Mutating a minibinder against a Corynebacterium aldolase

The starting design is a 66-residue minibinder with three helices, modeled against deoxyribose-phosphate aldolase from Corynebacterium. It lies across a mostly helical patch of the target. All structures and effects on binding described here are computed estimates, and none has been tested in an experiment.

Target sequence: MEEVRSQSAGQHRVLVSPHHVLAAEGAEHVIAVAGYPTGRHHSLVKAAEARLAVQSGAAEVWVAVDALLGDATSLLSELVTLREACPLPVRLGLILPEYPALPVVEYVRAAEQAGYQCLIETGSVVSDDEAPDTQLSIESL

Starting design: QSFIDYLWELYDAAAALFPSDEKKEEFPIVFLELLEEYEDEYGFESEEDFEDFFVDVAERAVELVQ

A model of the two together, with the target as the first chain:
Amino acid sequence: MEEVRSQSAGQHRVLVSPHHVLAAEGAEHVIAVAGYPTGRHHSLVKAAEARLAVQSGAAEVWVAVDALLGDATSLLSELVTLREACPLPVRLGLILPEYPALPVVEYVRAAEQAGYQCLIETGSVVSDDEAPDTQLSIESL
Amino acid sequence: QSFIDYLWELYDAAAALFPSDEKKEEFPIVFLELLEEYEDEYGFESEEDFEDFFVDVAERAVELVQ
Repeated sequence: MEEVRSQSAGQHRVLVSPHHVLAAEGAEHVIAVAGYPTGRHHSLVKAAEARLAVQSGAAEVWVAVDALLGDATSLLSELVTLREACPLPVRLGLILPEYPALPVVEYVRAAEQAGYQCLIETGSVVSDDEAPDTQLSIESL
Repeated sequence: QSFIDYLWELYDAAAALFPSDEKKEEFPIVFLELLEEYEDEYGFESEEDFEDFFVDVAERAVELVQ
């Protein structure tokens, strides 16, 4: 059972895989991951994971994408698919790949365009431009 | 209306077969495990085949939870 704790804005947060959301029942804010860790699942499979996590009680979903994806249009299309599966008020976050094929600014832009609420950094994200000119909140894994 | 909403109407119909609280909690867990397993074992050739893939997963999940 994976029950990962995290803290953001003073809330008690639990980060779980989609099929363990019910085990996190009772937490103030349940965040599920979809496609994590590799991001190498079909977008519709990740959409199903996200949707069921929400139906089981997750208030937020963090989406992993394939780091090797080199096409910004495909990235946006995938993020939109996840947004459609998890309509507002569900919060969505995009997990930034460690060594992405696309520049980080493309991830920021796609997440903004798809209506996501946050970006999630790993400890390995290189601070090149930091394109942090964004209204999206920045979270850490 | 949307394809995603349509698939989730099918999912909800399958999930509605289980009135007990125990099975209602079990069904989504089983469905998600099968979804990942079926993608890994069988895959699907294209997005247009995804509906059949989704239905197959749902049918198997119903069998296992019953």

Near the binder's N-terminus, S2 hydrogen-bonds to target E84, while F3, I4, W8 and Y11 of the first helix cover target L44, A48, R51, L52, E84 and A85. The second helix runs from target H19 and L22, past L52 and V45, to H41 and H42. Binder F44, in a loop, and F50, in the third helix, meet the target around H42, L44 and V45. Each step changes the best design so far and is judged against it.

1. Problem: Binder L35, in the second helix, rests against target V45. What does L35R do? Solution: It is predicted to be very harmful, and the starting design stays. The model finds no reliable placement for the binder, so there are no new contacts to read. A likely reason is that a charged group is costly to bury against a nonpolar valine.

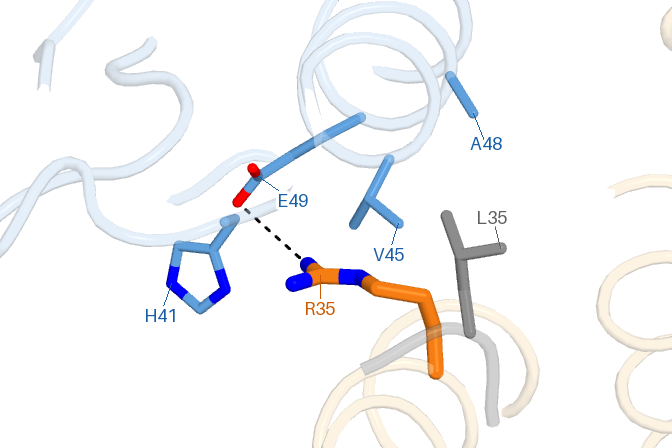
L35R beside target H41, V45, A48 and E49, with the old side chain in gray, the new one in orange and target residues in blue. In every panel, a dashed line is a polar contact in that particular model; the text counts only contacts that most of the models share.

2. Problem: Binder S2 hydrogen-bonds to target E84. Binder E39 lies against target H41 and V45, hydrogen-bonding to H41 and the backbone of H42. How does S2R/E39K fare? Solution: The pair is predicted to be very harmful and is dropped. The binder's position becomes uncertain. Lysine cannot accept hydrogen bonds as glutamate does, which may explain the loss, but S2R could contribute too.

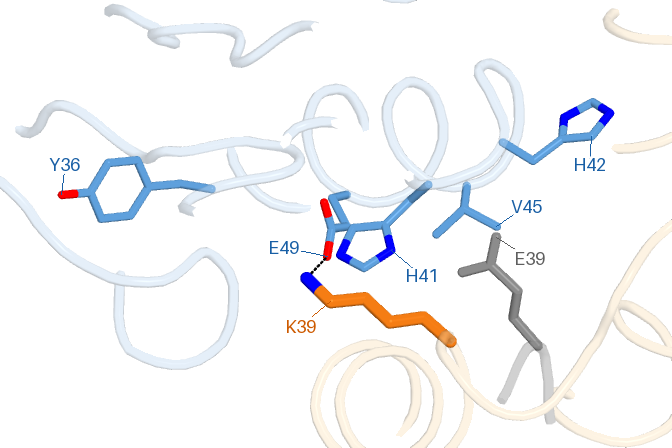
E39K with target H41, H42, V45 and E49.

3. Problem: Binder P28, in the second helix, only grazes target L52. What follows from P28Q? Solution: This mutation is predicted to be helpful and is carried forward. Q28 settles against L52 and hydrogen-bonds to target S56. Binder I4 also picks up target L44 and T81, while binder F44 leaves V45. The longer side chain probably fills space that proline left open, and removing proline may steady the helix.

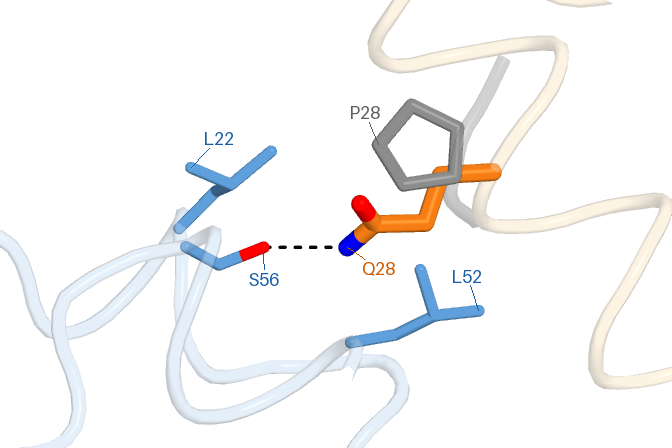
P28Q with target L22, L52 and S56.

4. Problem: In the best design so far, binder I29 makes only light contact with target H19. Does I29V matter? Solution: The prediction is that it is harmless but brings no gain, so I29 stays. Valine brushes H19 just as lightly, suggesting that the extra carbon of isoleucine does little here.

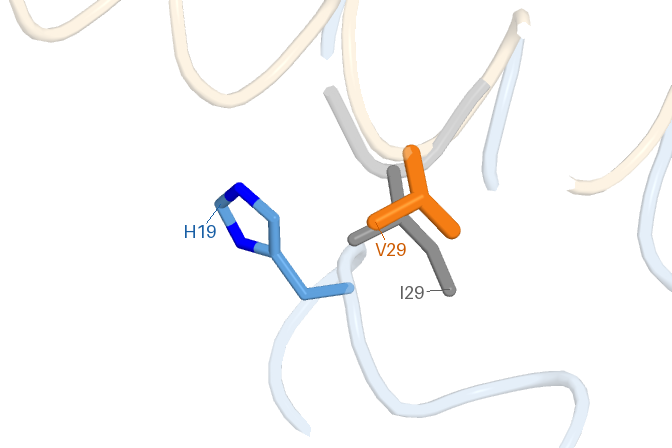
I29V next to target H19.

5. Problem: Binder F3, in the first helix, covers target L44, and binder Q28 meets target L52 and S56. What is the effect of F3N/Q28M? Solution: Together they are predicted to be harmful, and neither is kept. N3 has no lasting contact with the target. M28 lies against H19 and L52 but lacks the hydrogen bond to S56. Either the lost cover over the leucine or the lost bond could be responsible, and this step cannot separate them.

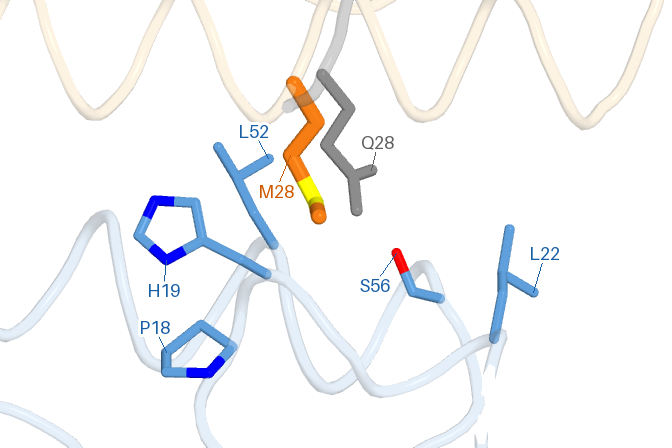
Q28M among target P18, H19, L22, L52 and S56.

6. Problem: Binder F50, in the third helix, sits against target L44 and V45. How does F50Y, which adds a hydroxyl, compare? Solution: It is predicted to be very harmful, so phenylalanine remains. Y50 still touches L44, but both it and binder L35 lose V45. The site appears to need a closely fitting nonpolar side chain, with little tolerance for a polar tip.

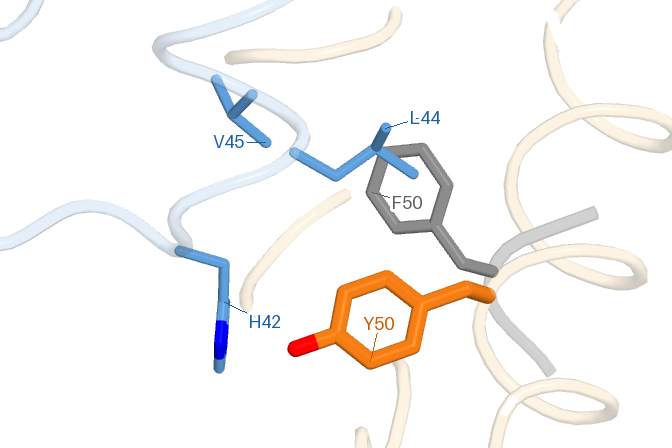
F50Y with target H42, L44 and V45.

7. Problem: Binder E33, in the second helix, touches target H19, and binder E39 engages target H41, H42 and V45. What happens when E33D/E39D shortens both? Solution: A harmful effect is predicted, and the pair is discarded. D33 hydrogen-bonds to H19, and D39 keeps the same interactions as glutamate, so the local contacts do not explain the result. Farther away, binder I4 loses target L44 and T81. Aspartate's weaker preference for helices may play a part.

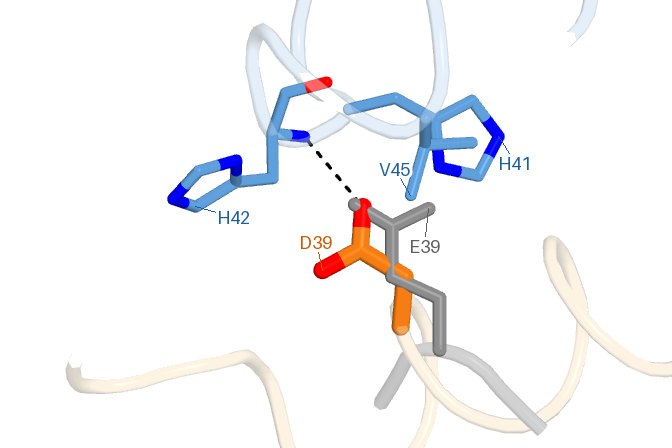
E39D with target H41, H42 and V45.

8. Problem: Binder F50 spans target L44 and V45 with its ring. What comes of the much smaller side chain in F50S? Solution: The change is predicted to be very harmful and is not adopted. S50 hardly reaches target L44, and binder F3 and I4 lose that leucine too. Serine, like tyrosine, puts a polar group in a nonpolar site, and it probably leaves a cavity as well.

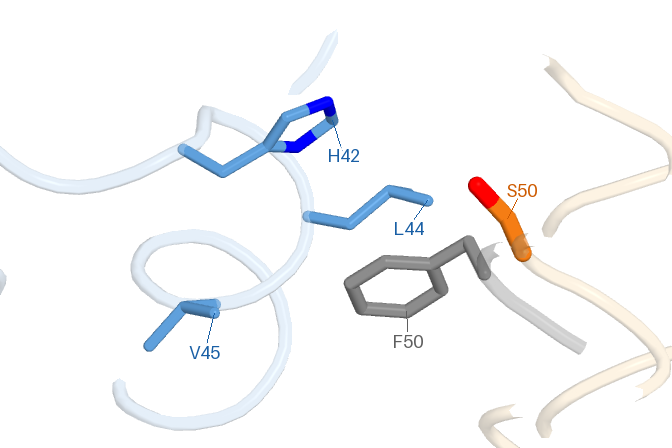
F50S with target H42, L44 and V45.

9. Problem: Binder D12, in the first helix, has no persistent contact with the target. What does D12Q do? Solution: It is predicted to be helpful and joins the best design so far. Q12 makes no persistent contact either. Elsewhere, binder W8 trades target A48 for Q55, binder I29 and E36 meet H19 and H41 respectively, and binder I4 leaves target L44. The benefit is probably indirect, perhaps because glutamine suits a helix better and removes a negative charge from a very acidic binder.

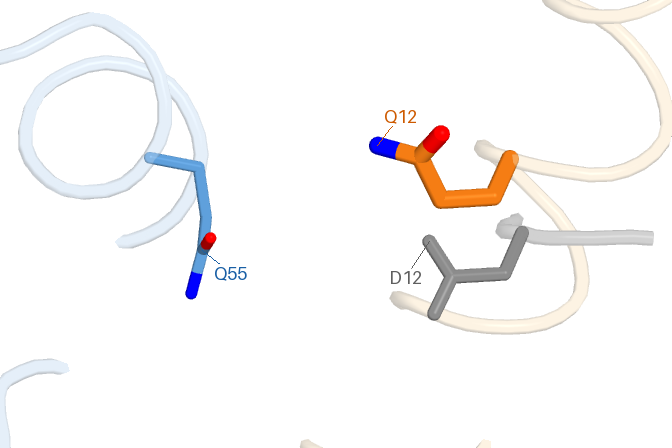
D12Q near target Q55.

10. Problem: Binder E36, in the second helix, touches target H41 and lies against target E49, another acid. Binder F44, in the loop, touches target H42. How does E36Y/F44L turn out? Solution: The pair is predicted to be helpful, and both mutations are kept. Y36 lies along H41, V45 and E49, hydrogen-bonding to E49 and the backbone of target G35. Binder L44 stays against H42 and adds a hydrogen bond to it through its own backbone, while binder F50 also reaches H42. Relief of charge repulsion and a closer loop fit are both plausible, so neither mutation can take sole credit.

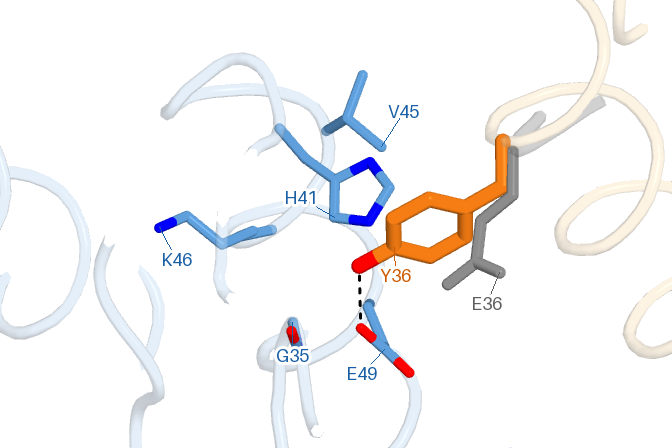
E36Y with target G35, H41, V45, K46 and E49.

11. Problem: Binder F3 covers target L44, while binder E33 now has no stable target contact. What is the result of F3R/E33R? Solution: These mutations are predicted to be harmful and are left out. R3 only skims the leucine, and R33 finds no partner. Binder I4 shifts from target L44, T81 and E84 toward A47 and A48. As in step 5, losing the ring at position 3 is a reasonable suspect, although it again comes with a second mutation.

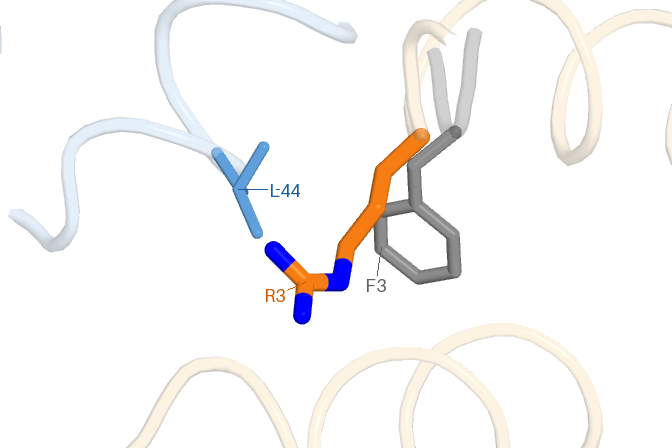
F3R beside target L44.

12. Problem: In the third helix, binder F50 contacts target H42, L44 and V45, and binder F54 just reaches target A48. What does F50N/F54Y bring? Solution: It is predicted to be very harmful, and both phenylalanines stay. N50 retains only target L44. Y54 touches that leucine and hydrogen-bonds to the backbone of target L44 and V45, while binder Q28 loses L52. The outcome fits the other polar replacements of F50, though F54Y may share the blame. New hydrogen bonds do not guarantee a better prediction.

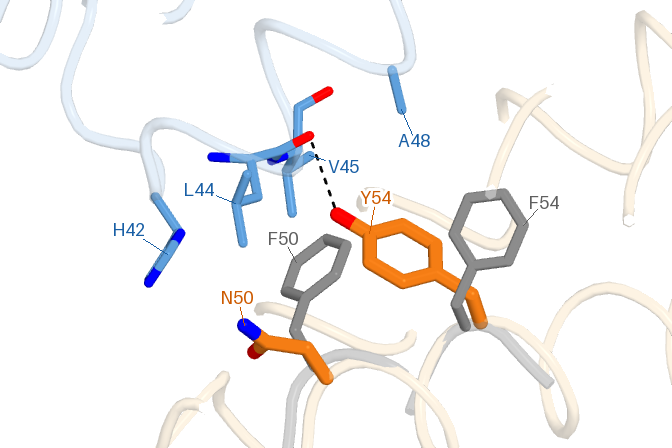
F50N/F54Y with target H42, L44, V45 and A48.

13. Problem: Binder W8, in the first helix, lies across target R51, L52 and Q55. How does W8M compare? Solution: It is predicted to be harmless, with no clear advantage, so W8 is retained. M8 contacts A48, R51 and L52, and binder Q12 now hydrogen-bonds to Q55. A flexible nonpolar side chain seems able to cover this patch about as well as tryptophan.

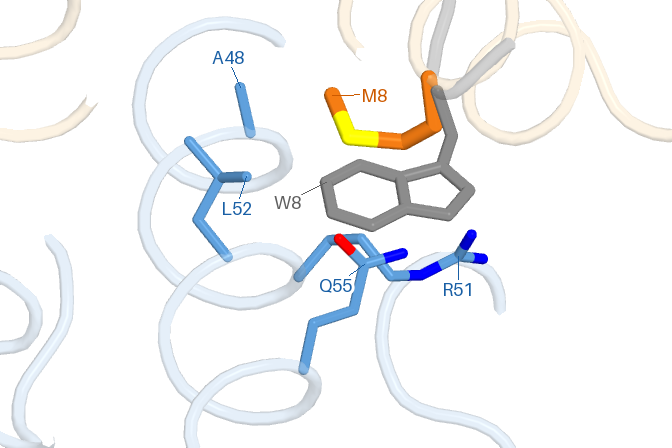
W8M with target A48, R51, L52 and Q55.

14. Problem: Binder Q28 touches target L52 and hydrogen-bonds to target S56. What does Q28M do alone? Solution: The predicted effect is neutral, and Q28 stays. M28 gives up the hydrogen bond but lies against both H19 and L52. Since glutamine and methionine perform alike, reach and helix compatibility probably matter more than that bond. This also points to F3N as the likelier problem in step 5, although the surrounding design has since changed.

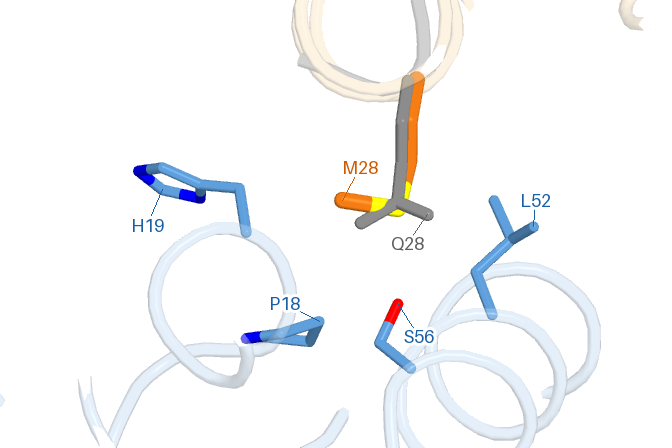
Q28M with target P18, H19, L52 and S56.

15. Problem: Binder D5, in the first helix, forms a salt bridge with target R51. What happens with D5W? Solution: The mutation is predicted to be very harmful and is set aside. W5 makes no sustained target contact. At the other end of the interface, binder L44 loses its backbone hydrogen bond to target H42, and binder F50 also leaves that histidine. The charge pair probably helps position the binder, and the large ring offers nothing in its place.

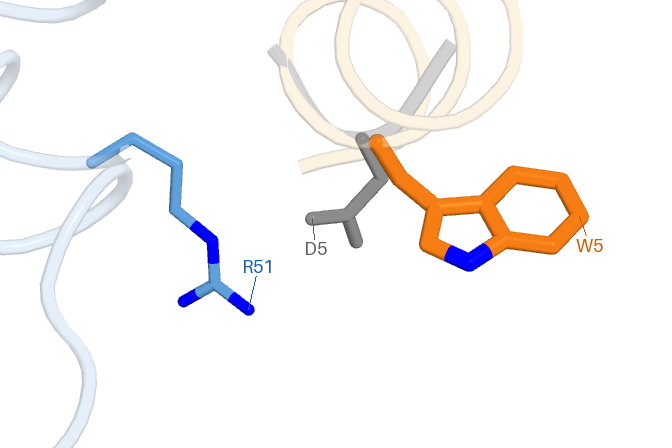
D5W near target R51.

16. Problem: Binder F54, within the third helix, has only marginal contact with target A48. What is the effect of F54P? Solution: The model predicts it to be very harmful, so F54 remains. P54 has no regular contact with the target, binder I4 slides away from target T81 and E84, and binder W8 loses R51. Proline likely disrupts the helix and removes a ring that supports the binder's core. A residue can matter even when it has little contact with the target.

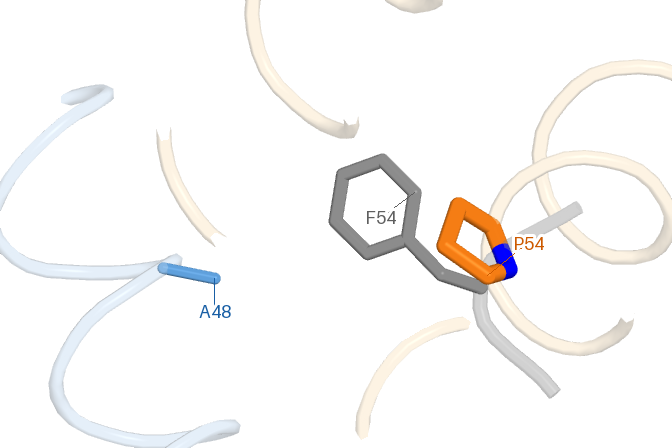
F54P near target A48.

17. Problem: Binder L44, in the loop, rests against target H42 and hydrogen-bonds to it through the binder backbone. How does L44R fare? Solution: It is predicted to be harmful, and leucine is kept. R44 still touches H42, but the hydrogen bond disappears. A long, charged side chain may seat the loop less well than leucine does.

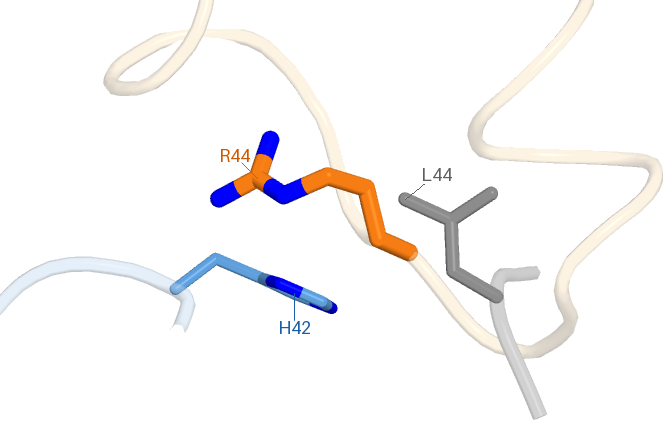
Binder L44R beside target H42.

18. Problem: Binder W8 covers target R51, L52 and Q55. Binder Y36 lies along target H41, V45 and E49, with hydrogen bonds to E49 and the G35 backbone. What does W8F/Y36R do? Solution: The pair is predicted to be harmless but no improvement, and it is not carried forward. F8 contacts A48, R51 and L52, and binder Q12 hydrogen-bonds to Q55. R36 forms a salt bridge with E49 and hydrogen-bonds to H41 and the backbone of the target's own Y36. Both replacements look chemically suitable, though a gain from one could mask a loss from the other.

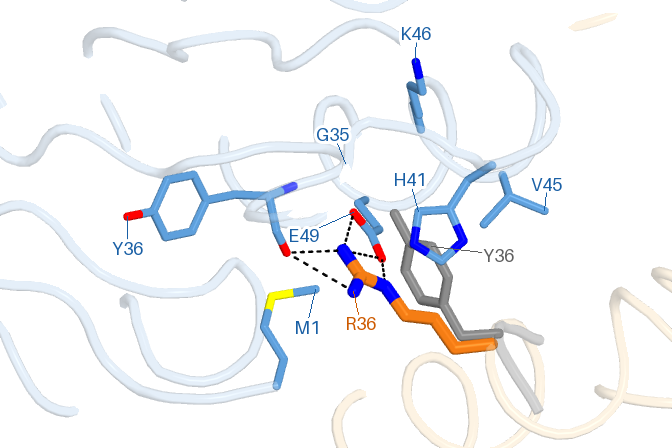
Binder Y36R with target G35, Y36, H41, V45 and E49.

The best design overall comes from step 10 and carries D12Q/P28Q/E36Y/F44L. It is predicted to bind far better than the starting design, and its interface is modeled with confidence.

Final design: QSFIDYLWELYQAAAALFPSDEKKEEFQIVFLELLYEYEDEYGLESEEDFEDFFVDVAERAVELVQ

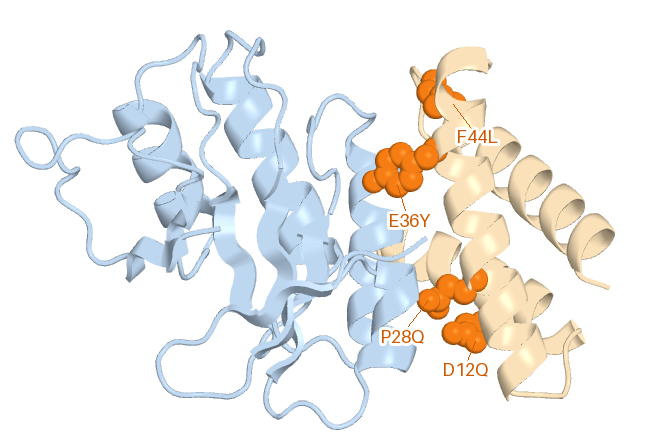
The final complex, with the target in pale blue, the binder in pale orange and side chains that differ from the start as orange spheres.

The predictions favor a binder that covers target L44, V45 and L52 with nonpolar side chains. Phenylalanine at binder position 50 and leucine at 35 have the clearest support, and F3 probably matters too. Binder I4, Y11, F31 and L32 complete this surface but were not varied. Position 8 appears to accept several large hydrophobic residues, while position 28 does better with glutamine or methionine than with proline.

Around that center, the predictions favor binder D5 opposite target R51, leucine in the loop at position 44 beside target H42, and glutamine at position 12. Opposite target E49, binder position 36 seems to suit tyrosine or arginine, both able to donate hydrogen bonds. Binder E39 looks worth keeping beside the target's histidines, although the evidence at both 36 and 39 comes from paired mutations. The changes to avoid are polar or charged groups in the nonpolar center, loss of the salt bridge to target R51, and proline within the binder's helices.